The target is a VapC family toxin of a type II toxin-antitoxin system from Brevundimonas.

Target sequence: MVNAYLDASVLYSVLIADTHSERVGAWLVDGPTVTFSLWTLTETSSALSHAQRTGRITAGERRGAEIEMDRLLDPTRPDAVIGPEDFLEARRLLERHTTLRAPDALHLAIAEREGWALATLDRGLAAAAEQQGVTLALP

Starting nanobody, numbered sequentially along the chain: QVQLVESGGGLVQAGGSLRLSCAASGFTGGIYVMAWYRQAPGKEREWVAAINSIGNYTKYADSVKGRFTISRDNAKNTVYLQMNSLKPEDTAVYYCYVKKRGEYWGQGTQVTVSA

This is the structural model for those sequences.
């Protein structure tokens, strides 16, 4: 049974050591079942590009993170399958939660559709999730 | 399906070392937890150490901290338990454990520490 859907903020802290990595690591070892989508991976690659461009990680660290991210893929059983209804729901969410950003709205739409808890370090996304009745997983 | 195969158990004198291995097969990808548990005769199975599937966060039971080290080889999907400064109280069957969408257990490997 899947317990928690990860957004890019959580996956980034799994791959790259930052101020959240200890909390995220401890949470993962306590044994939640986690999942993510191809959108999670795409947005995480974008975050890695930004981190590399600003000098927070090296090209080698970026390459290592991309390799580890590829190892997360299960070609025989994709985690979340994103469909057109997720994008339509994301638009509805943006109307209701006017400070929510589009990438986060898609994460929320996926978690909501599947009935998954949402794991995020983003306070705005967390607030929108609570207003939607989506359980937050990351303590 | 998922299979976990432990190896590396045996008989060792107190103060000695052993290295356990657990080869995992039947799954790829995902974020999950690998762990070692142990069960001494007449006792309940107890958690020993855990590591995430990336290999960058570990956690230990108090009774083994500083003596045991869990690690993994992501390319081989294998987890290890390096056991140093072994004590007779460490005598048990050691089980590999994986939690990913379900719980999976190995068959166990015997570790016997003689005085």
């Amino acid at each position: 049974m899947v317990n928690a859907y990860l957004d890019a903020s959580v996956l980034y802290s799994v791959l790259i050591a930052d101020t959240h990595s200890e909390r995220v690591g401890a949470w993962l070892v306590d044994g939640p079942t986690v999942t993510f989508s191809l959108w999670t991976l795409t947005e995480t690659s974008s975050a890695l590009s930004h981190a590399q461009r600003t000098g927070r990680i090296t090209a080698g660290e970026r390459r290592g993170a991309e390799i580890e991210m590829d190892r997360l893929l299960d070609p025989t059983r994709p985690d979340a399958v994103i469909g057109p209804e997720d994008f339509l729901e994301a638009r509805r969410l943006l109307e209701r939660h006017t400070t929510l950003r589009a990438p986060d709205a898609l994460h929320l739409a996926i978690a909501e559709r599947e009935g998954w808890a949402l794991a995020t370090l983003d306070r705005g996304l967390a607030a929108a999730a609570e207003q939607q009745g989506v359980t937050l997983a990351l303590p | 399906q998922v299979q976990l195969v432990e190896s590396g158990g045996g008989l060792v004198q107190a103060g000695g070392s052993l290295r356990l291995s657990c080869a995992a097969s039947g799954f790829t990808g995902g974020i999950y937890v690998m762990a070692w548990y142990r069960q001494a005769p007449g006792k309940e199975r107890e958690w020993v150490a855990a590591i995430n599937s990336i290999g960058n966060y570990t956690k230990y039971a108090d009774s083994v901290k500083g003596r045991f080290t869990i690690s993994r080889d992501n390319a081989k999907n294998t987890v290890y338990l390096q056991m140093n400064s072994l004590k007779p109280e460490d005598t048990a069957v050691y089980y590999c454990y994986v939690k990913k969408r379900g719980e999976y257990w190995g068959q166990g490997t015997q570790v016997t520490v003689s005085a």

All structures and outcomes here come from computed predictions of the interface, not from measurements of binding.

The first mutant, I31G in CDR1, is expected to be a far weaker binder. The isoleucine rests against a hydrophobic patch formed by target L28, V34 and L72. Glycine has no side chain to cover that patch, and the mutant cannot be placed on the target with confidence. The starting design remains the parent sequence.

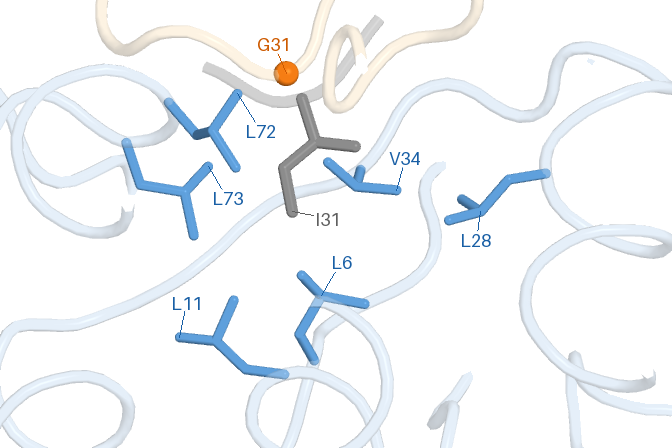
I31G near target L28, V34 and L72, with the old side chain in gray, the new one in orange and target residues in blue. These views use one predicted model apiece and draw its polar contacts as dashes; the text goes by what most predictions agree on, which may be fewer bonds.

With Y57R in CDR2, the modelled interface deteriorates. The tyrosine lies along a target helix, touching E22, G25, A26 and V29. Arginine keeps G25 and reaches S21, hydrogen bonding to its backbone, but gives up the other contacts. A broad ring probably covers this surface better than a flexible, charged chain. The mutation is dropped.

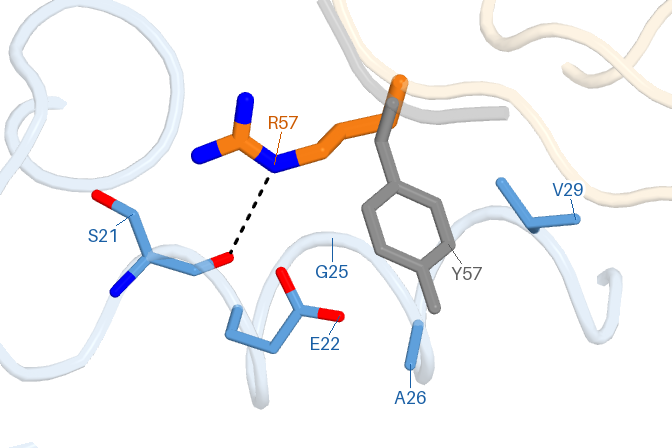
Y57R beside target S21, E22, G25, A26 and V29.

I31M leaves the modelled interface about as good as before. Methionine retains the isoleucine's contacts with target L28, V34 and L72 and extends to L6 and V14. In CDR3, binder K100 gains a salt bridge to target D74 while binder R101 loses one to target D79. The patch seems to accept another sizeable hydrophobic residue without rewarding the extra reach, and I31 stays.

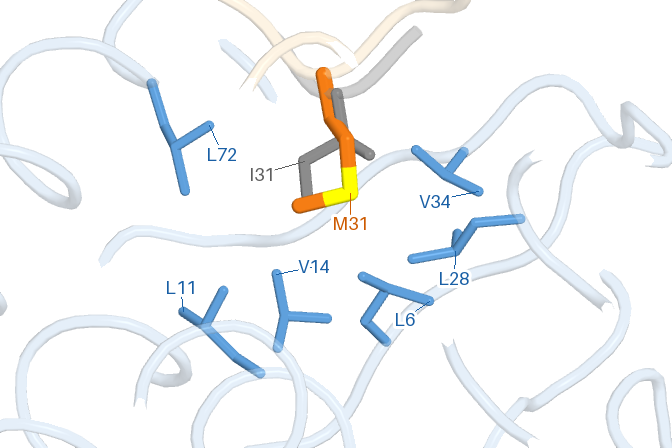
I31M among target L6, V14, L28, V34 and L72.

T28R, in CDR1, is expected to be a stronger binder. The threonine only grazes target D74 and P75, whereas the longer arginine settles against P75. This added contact may help, although no salt bridge appears to suggest a role for the charge. The mutant becomes the parent sequence.

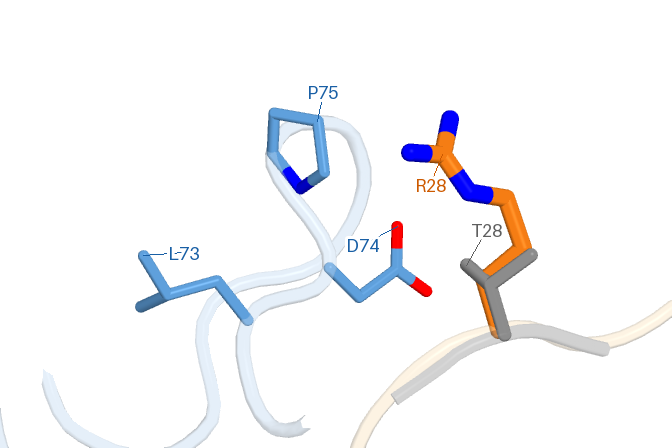
T28R next to target L73, D74 and P75.

The modelled interface improves with A50S in CDR2. Alanine and serine both make only marginal contact with target V29, so the local contacts do not explain the result. The gains lie elsewhere and may reflect a small adjustment of the pose: binder R28 meets target D74, binder V33 meets target G31, and binder Y57 hydrogen bonds to target E22. The parent sequence now carries T28R/A50S.

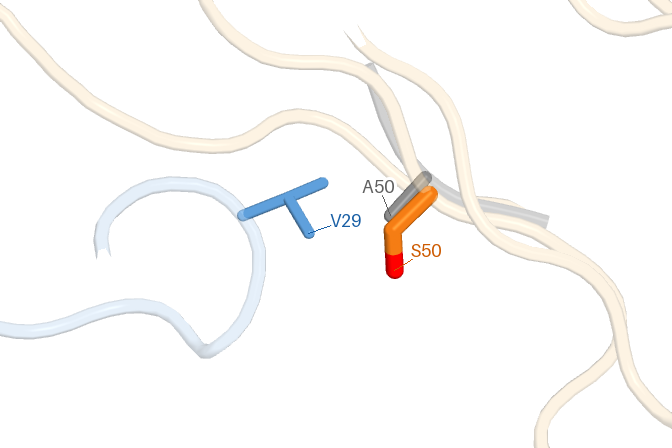
A50S near target V29.

R28S makes no appreciable difference to the modelled interface. Serine gives up the arginine's contact with target D74 and just brushes D74 and P75. Arginine is therefore not essential in this background, which weakens the idea that its contact explains the earlier gain. The parent sequence keeps R28.

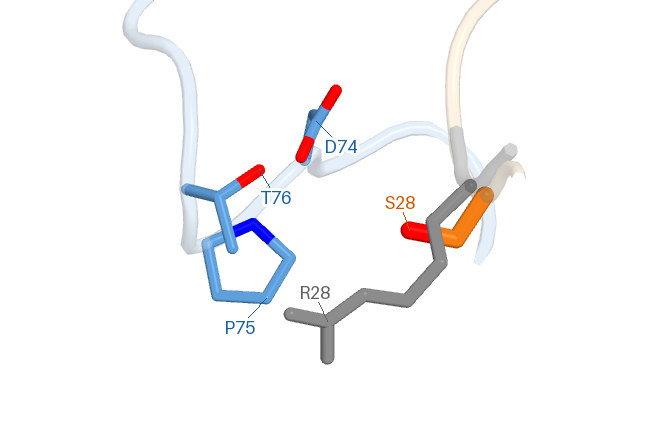
R28S beside target D74, P75 and T76.

Reversing a CDR3 charge with R101E leaves the expected binding essentially unchanged. The arginine touches target T33 and forms a salt bridge with target D79, while glutamate merely skims target M1 and T33. Binder R28 also loses its contact with target D74. The salt bridge appears to contribute little, as is common for ion pairs exposed to water. R101 is retained.

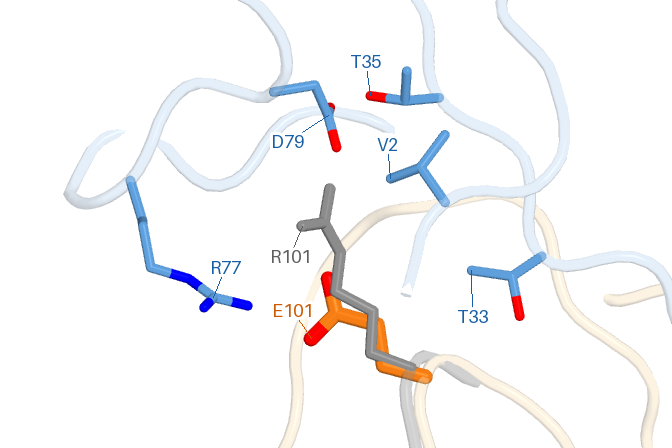
R101E near target T33, R77 and D79.

With N52L in CDR2, the modelled interface improves greatly. The asparagine hardly reaches target V29, but leucine presses against both L28 and V29, replacing a polar amide with a side chain suited to these hydrophobic residues. Nearby, binder I54 adds contacts with target L15 and E68, and the backbone of binder G55 hydrogen bonds to that glutamate. There are losses too: binder I31 leaves target L28, and hydrogen bonds from binder N56 to the target V14 backbone and from binder Y57 to target E22 disappear. Better hydrophobic packing across CDR2 probably outweighs them. T28R/A50S/N52L is the new parent sequence.

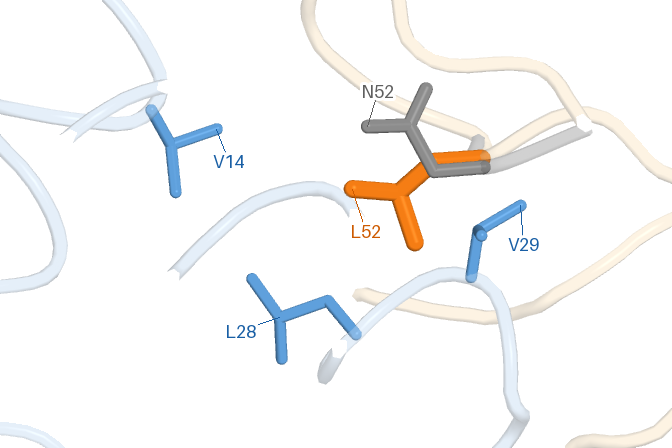
N52L with target V14, L28 and V29.

K99Q, in CDR3, is expected to bind about as well as the parent sequence. Like lysine, glutamine hydrogen bonds to the backbone of target G31, and it also rests against that residue, while binder L52 loses contact with target V29. A neutral hydrogen bond donor seems sufficient here, but it offers no advantage and is not adopted.

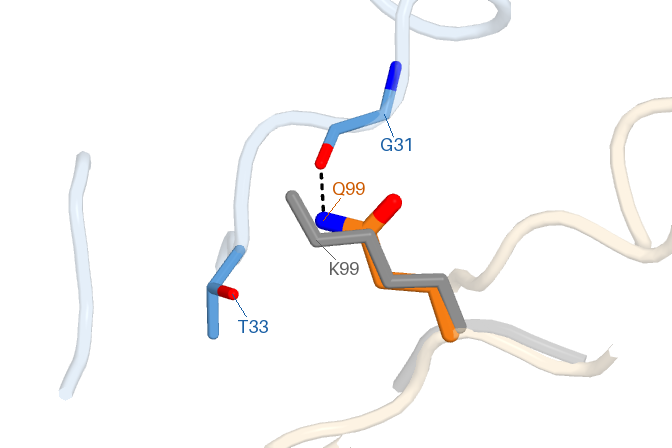
K99Q beside target G31 and T33.

I54Q, in CDR2, is expected to be a weaker binder. The isoleucine sits among target V14, L15, E68 and L72, and glutamine keeps only glancing contact with this site. The hydrogen bonds from binder G55 to target E68 and from binder Y57 to the target S13 backbone are lost, as is the contact of binder L52 with target V29. Binder I31 and N56 recover their earlier contacts, apparently without making up for a polar group in a largely hydrophobic site. I54 stays.

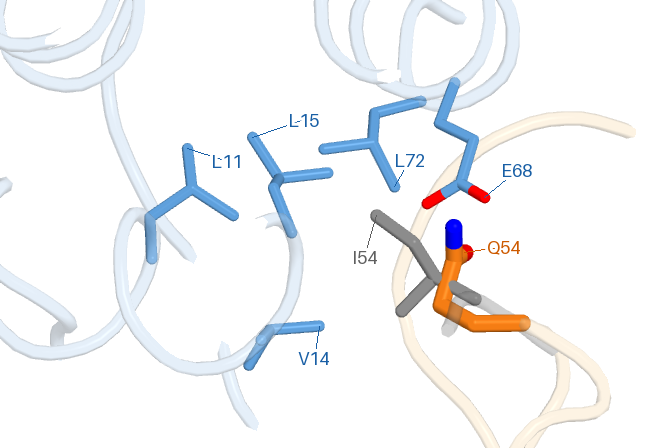
I54Q among target L11, V14, L15, E68 and L72.

The modelled interface holds steady with G30D in CDR1. Glycine makes a backbone-to-backbone hydrogen bond with target L72. Aspartate instead forms a salt bridge with target R77, at the cost of lying near the like charge of target D79. Binder I31 loses its contacts with target V34, F36 and L72, while binder Y57 gains contacts with target E22 and A26. These changes may offset one another, and the glycine is kept.

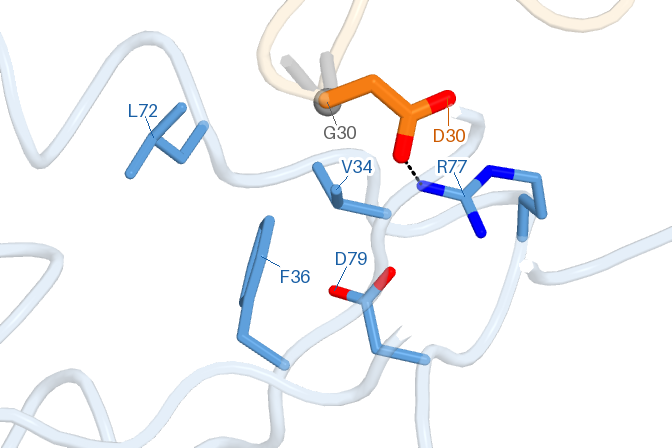
G30D near target V34, F36, L72, R77 and D79.

I31E makes the modelled interface deteriorate sharply. Where isoleucine contacts target V34, F36 and L72, glutamate abandons the patch for a salt bridge with target R71. The pose shifts: binder G30 now bonds to the backbone of target R71, binder Y32 meets target L28 and P32, and binder Y57 loses its hydrogen bonds to the backbone of target S13 and V14. The cost of burying a carboxylate probably drives this rearrangement. The parent sequence is unchanged.

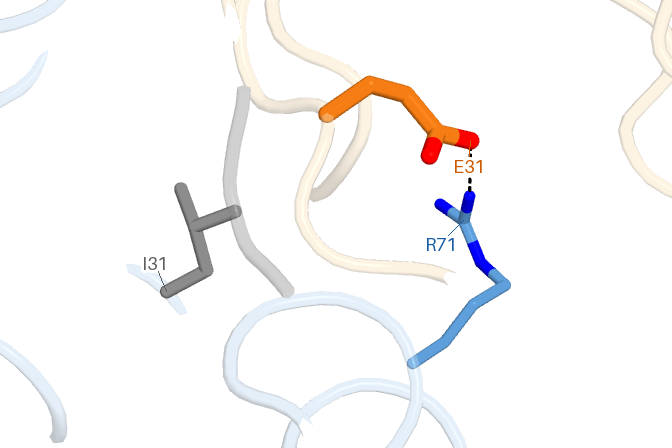
I31E and target R71, with the old binder laid onto the new pose.

G30K is expected to be a weaker binder. Lysine trades the glycine's backbone hydrogen bond with target L72 for a salt bridge with target D79. Aspartate loses the same bond without penalty, so that loss alone is an unlikely cause. The long side chain may disturb the wider fit, since binder V33 leaves target G31 and binder Y57 exchanges its bonds to the target S13 and V14 backbone for contacts with E22, A26 and V29. G30 remains.

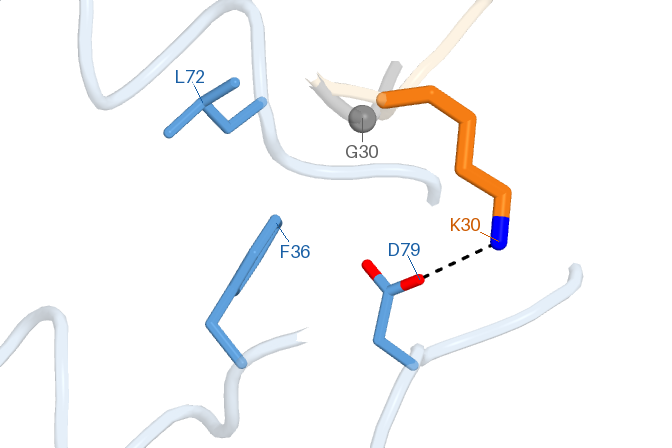
G30K near target F36, L72 and D79.

With L52Y, the modelled interface deteriorates severely. Tyrosine touches target L28 and V29 just as leucine does, but binder V33 loses target G31, binder G55 loses its bond to target E68, and binder R101 comes near the like charge of target R77. The bulky ring may keep the neighbouring residues from seating properly. The mutation is discarded.

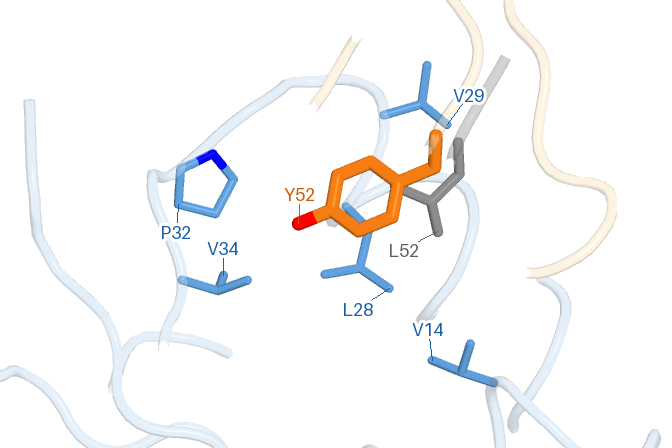
L52Y among target V14, L28, V29, P32 and V34.

L52H is expected to be a much weaker binder as well. Histidine also preserves contact with target L28 and V29. Binder Y57 loses its bonds to the target S13 and V14 backbone, while the backbone of binder K100 gains one to target T33. Taken with asparagine and tyrosine, this suggests that the site needs leucine's nonpolar, aliphatic shape, and that simply reaching the same residues is not enough. L52 stays.

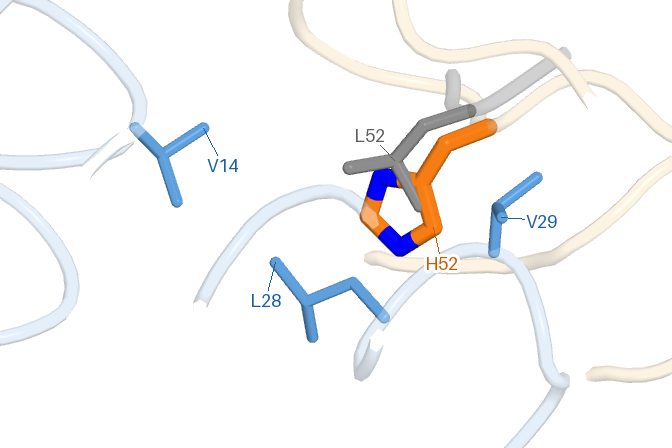
L52H beside target V14, L28 and V29.

The modelled interface deteriorates greatly with I54K. Lysine keeps the isoleucine's contacts with target V14 and E68 but loses L15 and L72, and it forms no salt bridge with the glutamate. Binder G55 and Y57 lose their bonds to target E68 and S13, respectively, and binder I31 leaves target F36. A charged group seems poorly accommodated here despite the nearby acid, and the mutation is set aside.

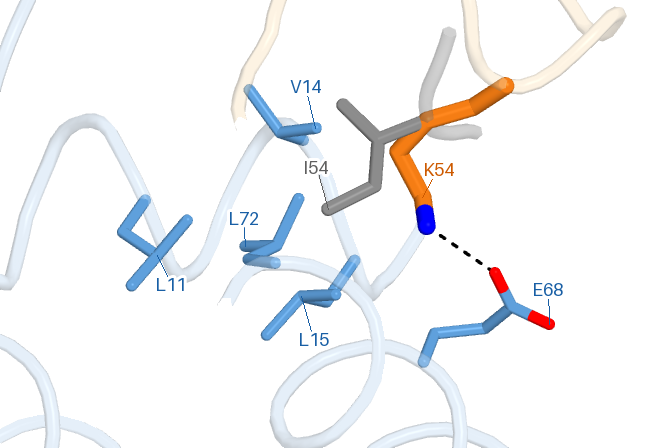
I54K among target L11, V14, L15, E68 and L72.

I54D is expected to be a weaker binder. Of the isoleucine's hydrophobic partners, aspartate retains only target L72, and it brings a negative charge close to target E68. New interactions elsewhere, including a salt bridge between binder R28 and target D74, do not compensate. Repulsion may contribute, but neutral, positive and negative replacements all fare worse than isoleucine, pointing to lost hydrophobic packing as the shared cause. I54 is retained.

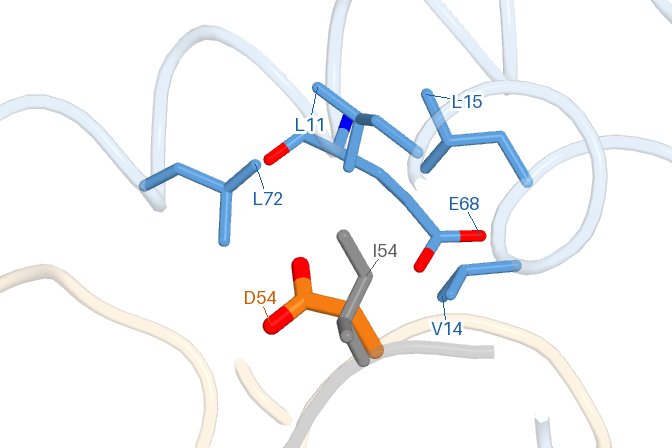
I54D among target L11, V14, L15, E68 and L72.

G30S leaves the modelled interface no better and no worse. Serine preserves the glycine's backbone bond with target L72 and adds a hydrogen bond to the target V34 backbone. As with aspartate, binder I31 loses contact with target V34, F36 and L72 while binder Y57 gains target E22 and A26. A short polar side chain appears to be tolerated, and the parent sequence stands.

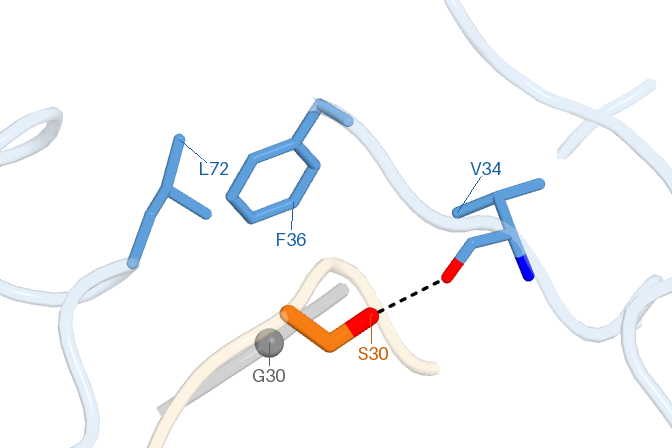
G30S near target V34, F36 and L72.

The best design is T28R/A50S/N52L, which has a confidently predicted interface and is expected to be a far stronger binder than the starting nanobody.

Final sequence: QVQLVESGGGLVQAGGSLRLSCAASGFRGGIYVMAWYRQAPGKEREWVASILSIGNYTKYADSVKGRFTISRDNAKNTVYLQMNSLKPEDTAVYYCYVKKRGEYWGQGTQVTVSA

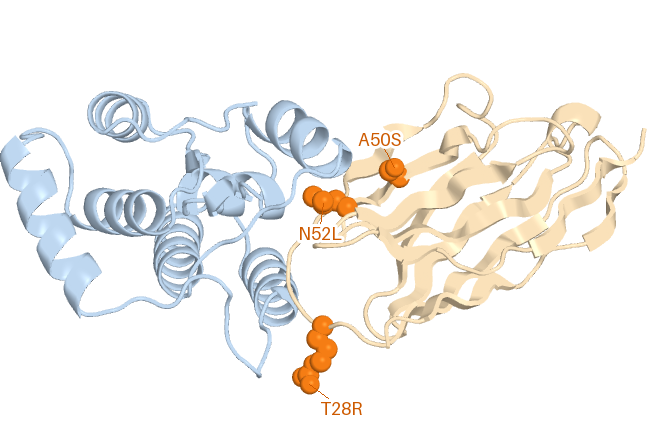
The final complex, with the target in pale blue, the binder in pale orange and the side chains that differ from the start as orange spheres.

Against this target, the predictions favor hydrophobic side chains from CDR1 and CDR2. Binder position 31 suits isoleucine or methionine, facing the patch around target V34 and L72. Position 52 favors leucine against target L28 and V29, and position 54 favors isoleucine among target V14, L15 and L72. Tyrosine is preferred to arginine at 57, where it lies along target S21 and G25 and bonds to the backbone of target S13 and V14. Serine is favored over alanine at 50 for reasons the contacts leave unclear. Binder positions 28, 99 and 101 are more permissive, and 30 accepts glycine, serine or aspartate.

The predictions disfavor glycine or glutamate at binder position 31, lysine at 30, asparagine or aromatic rings at 52, and polar or charged residues at 54. They favor keeping the hydrophobic surface closely covered over adding salt bridges around its edge.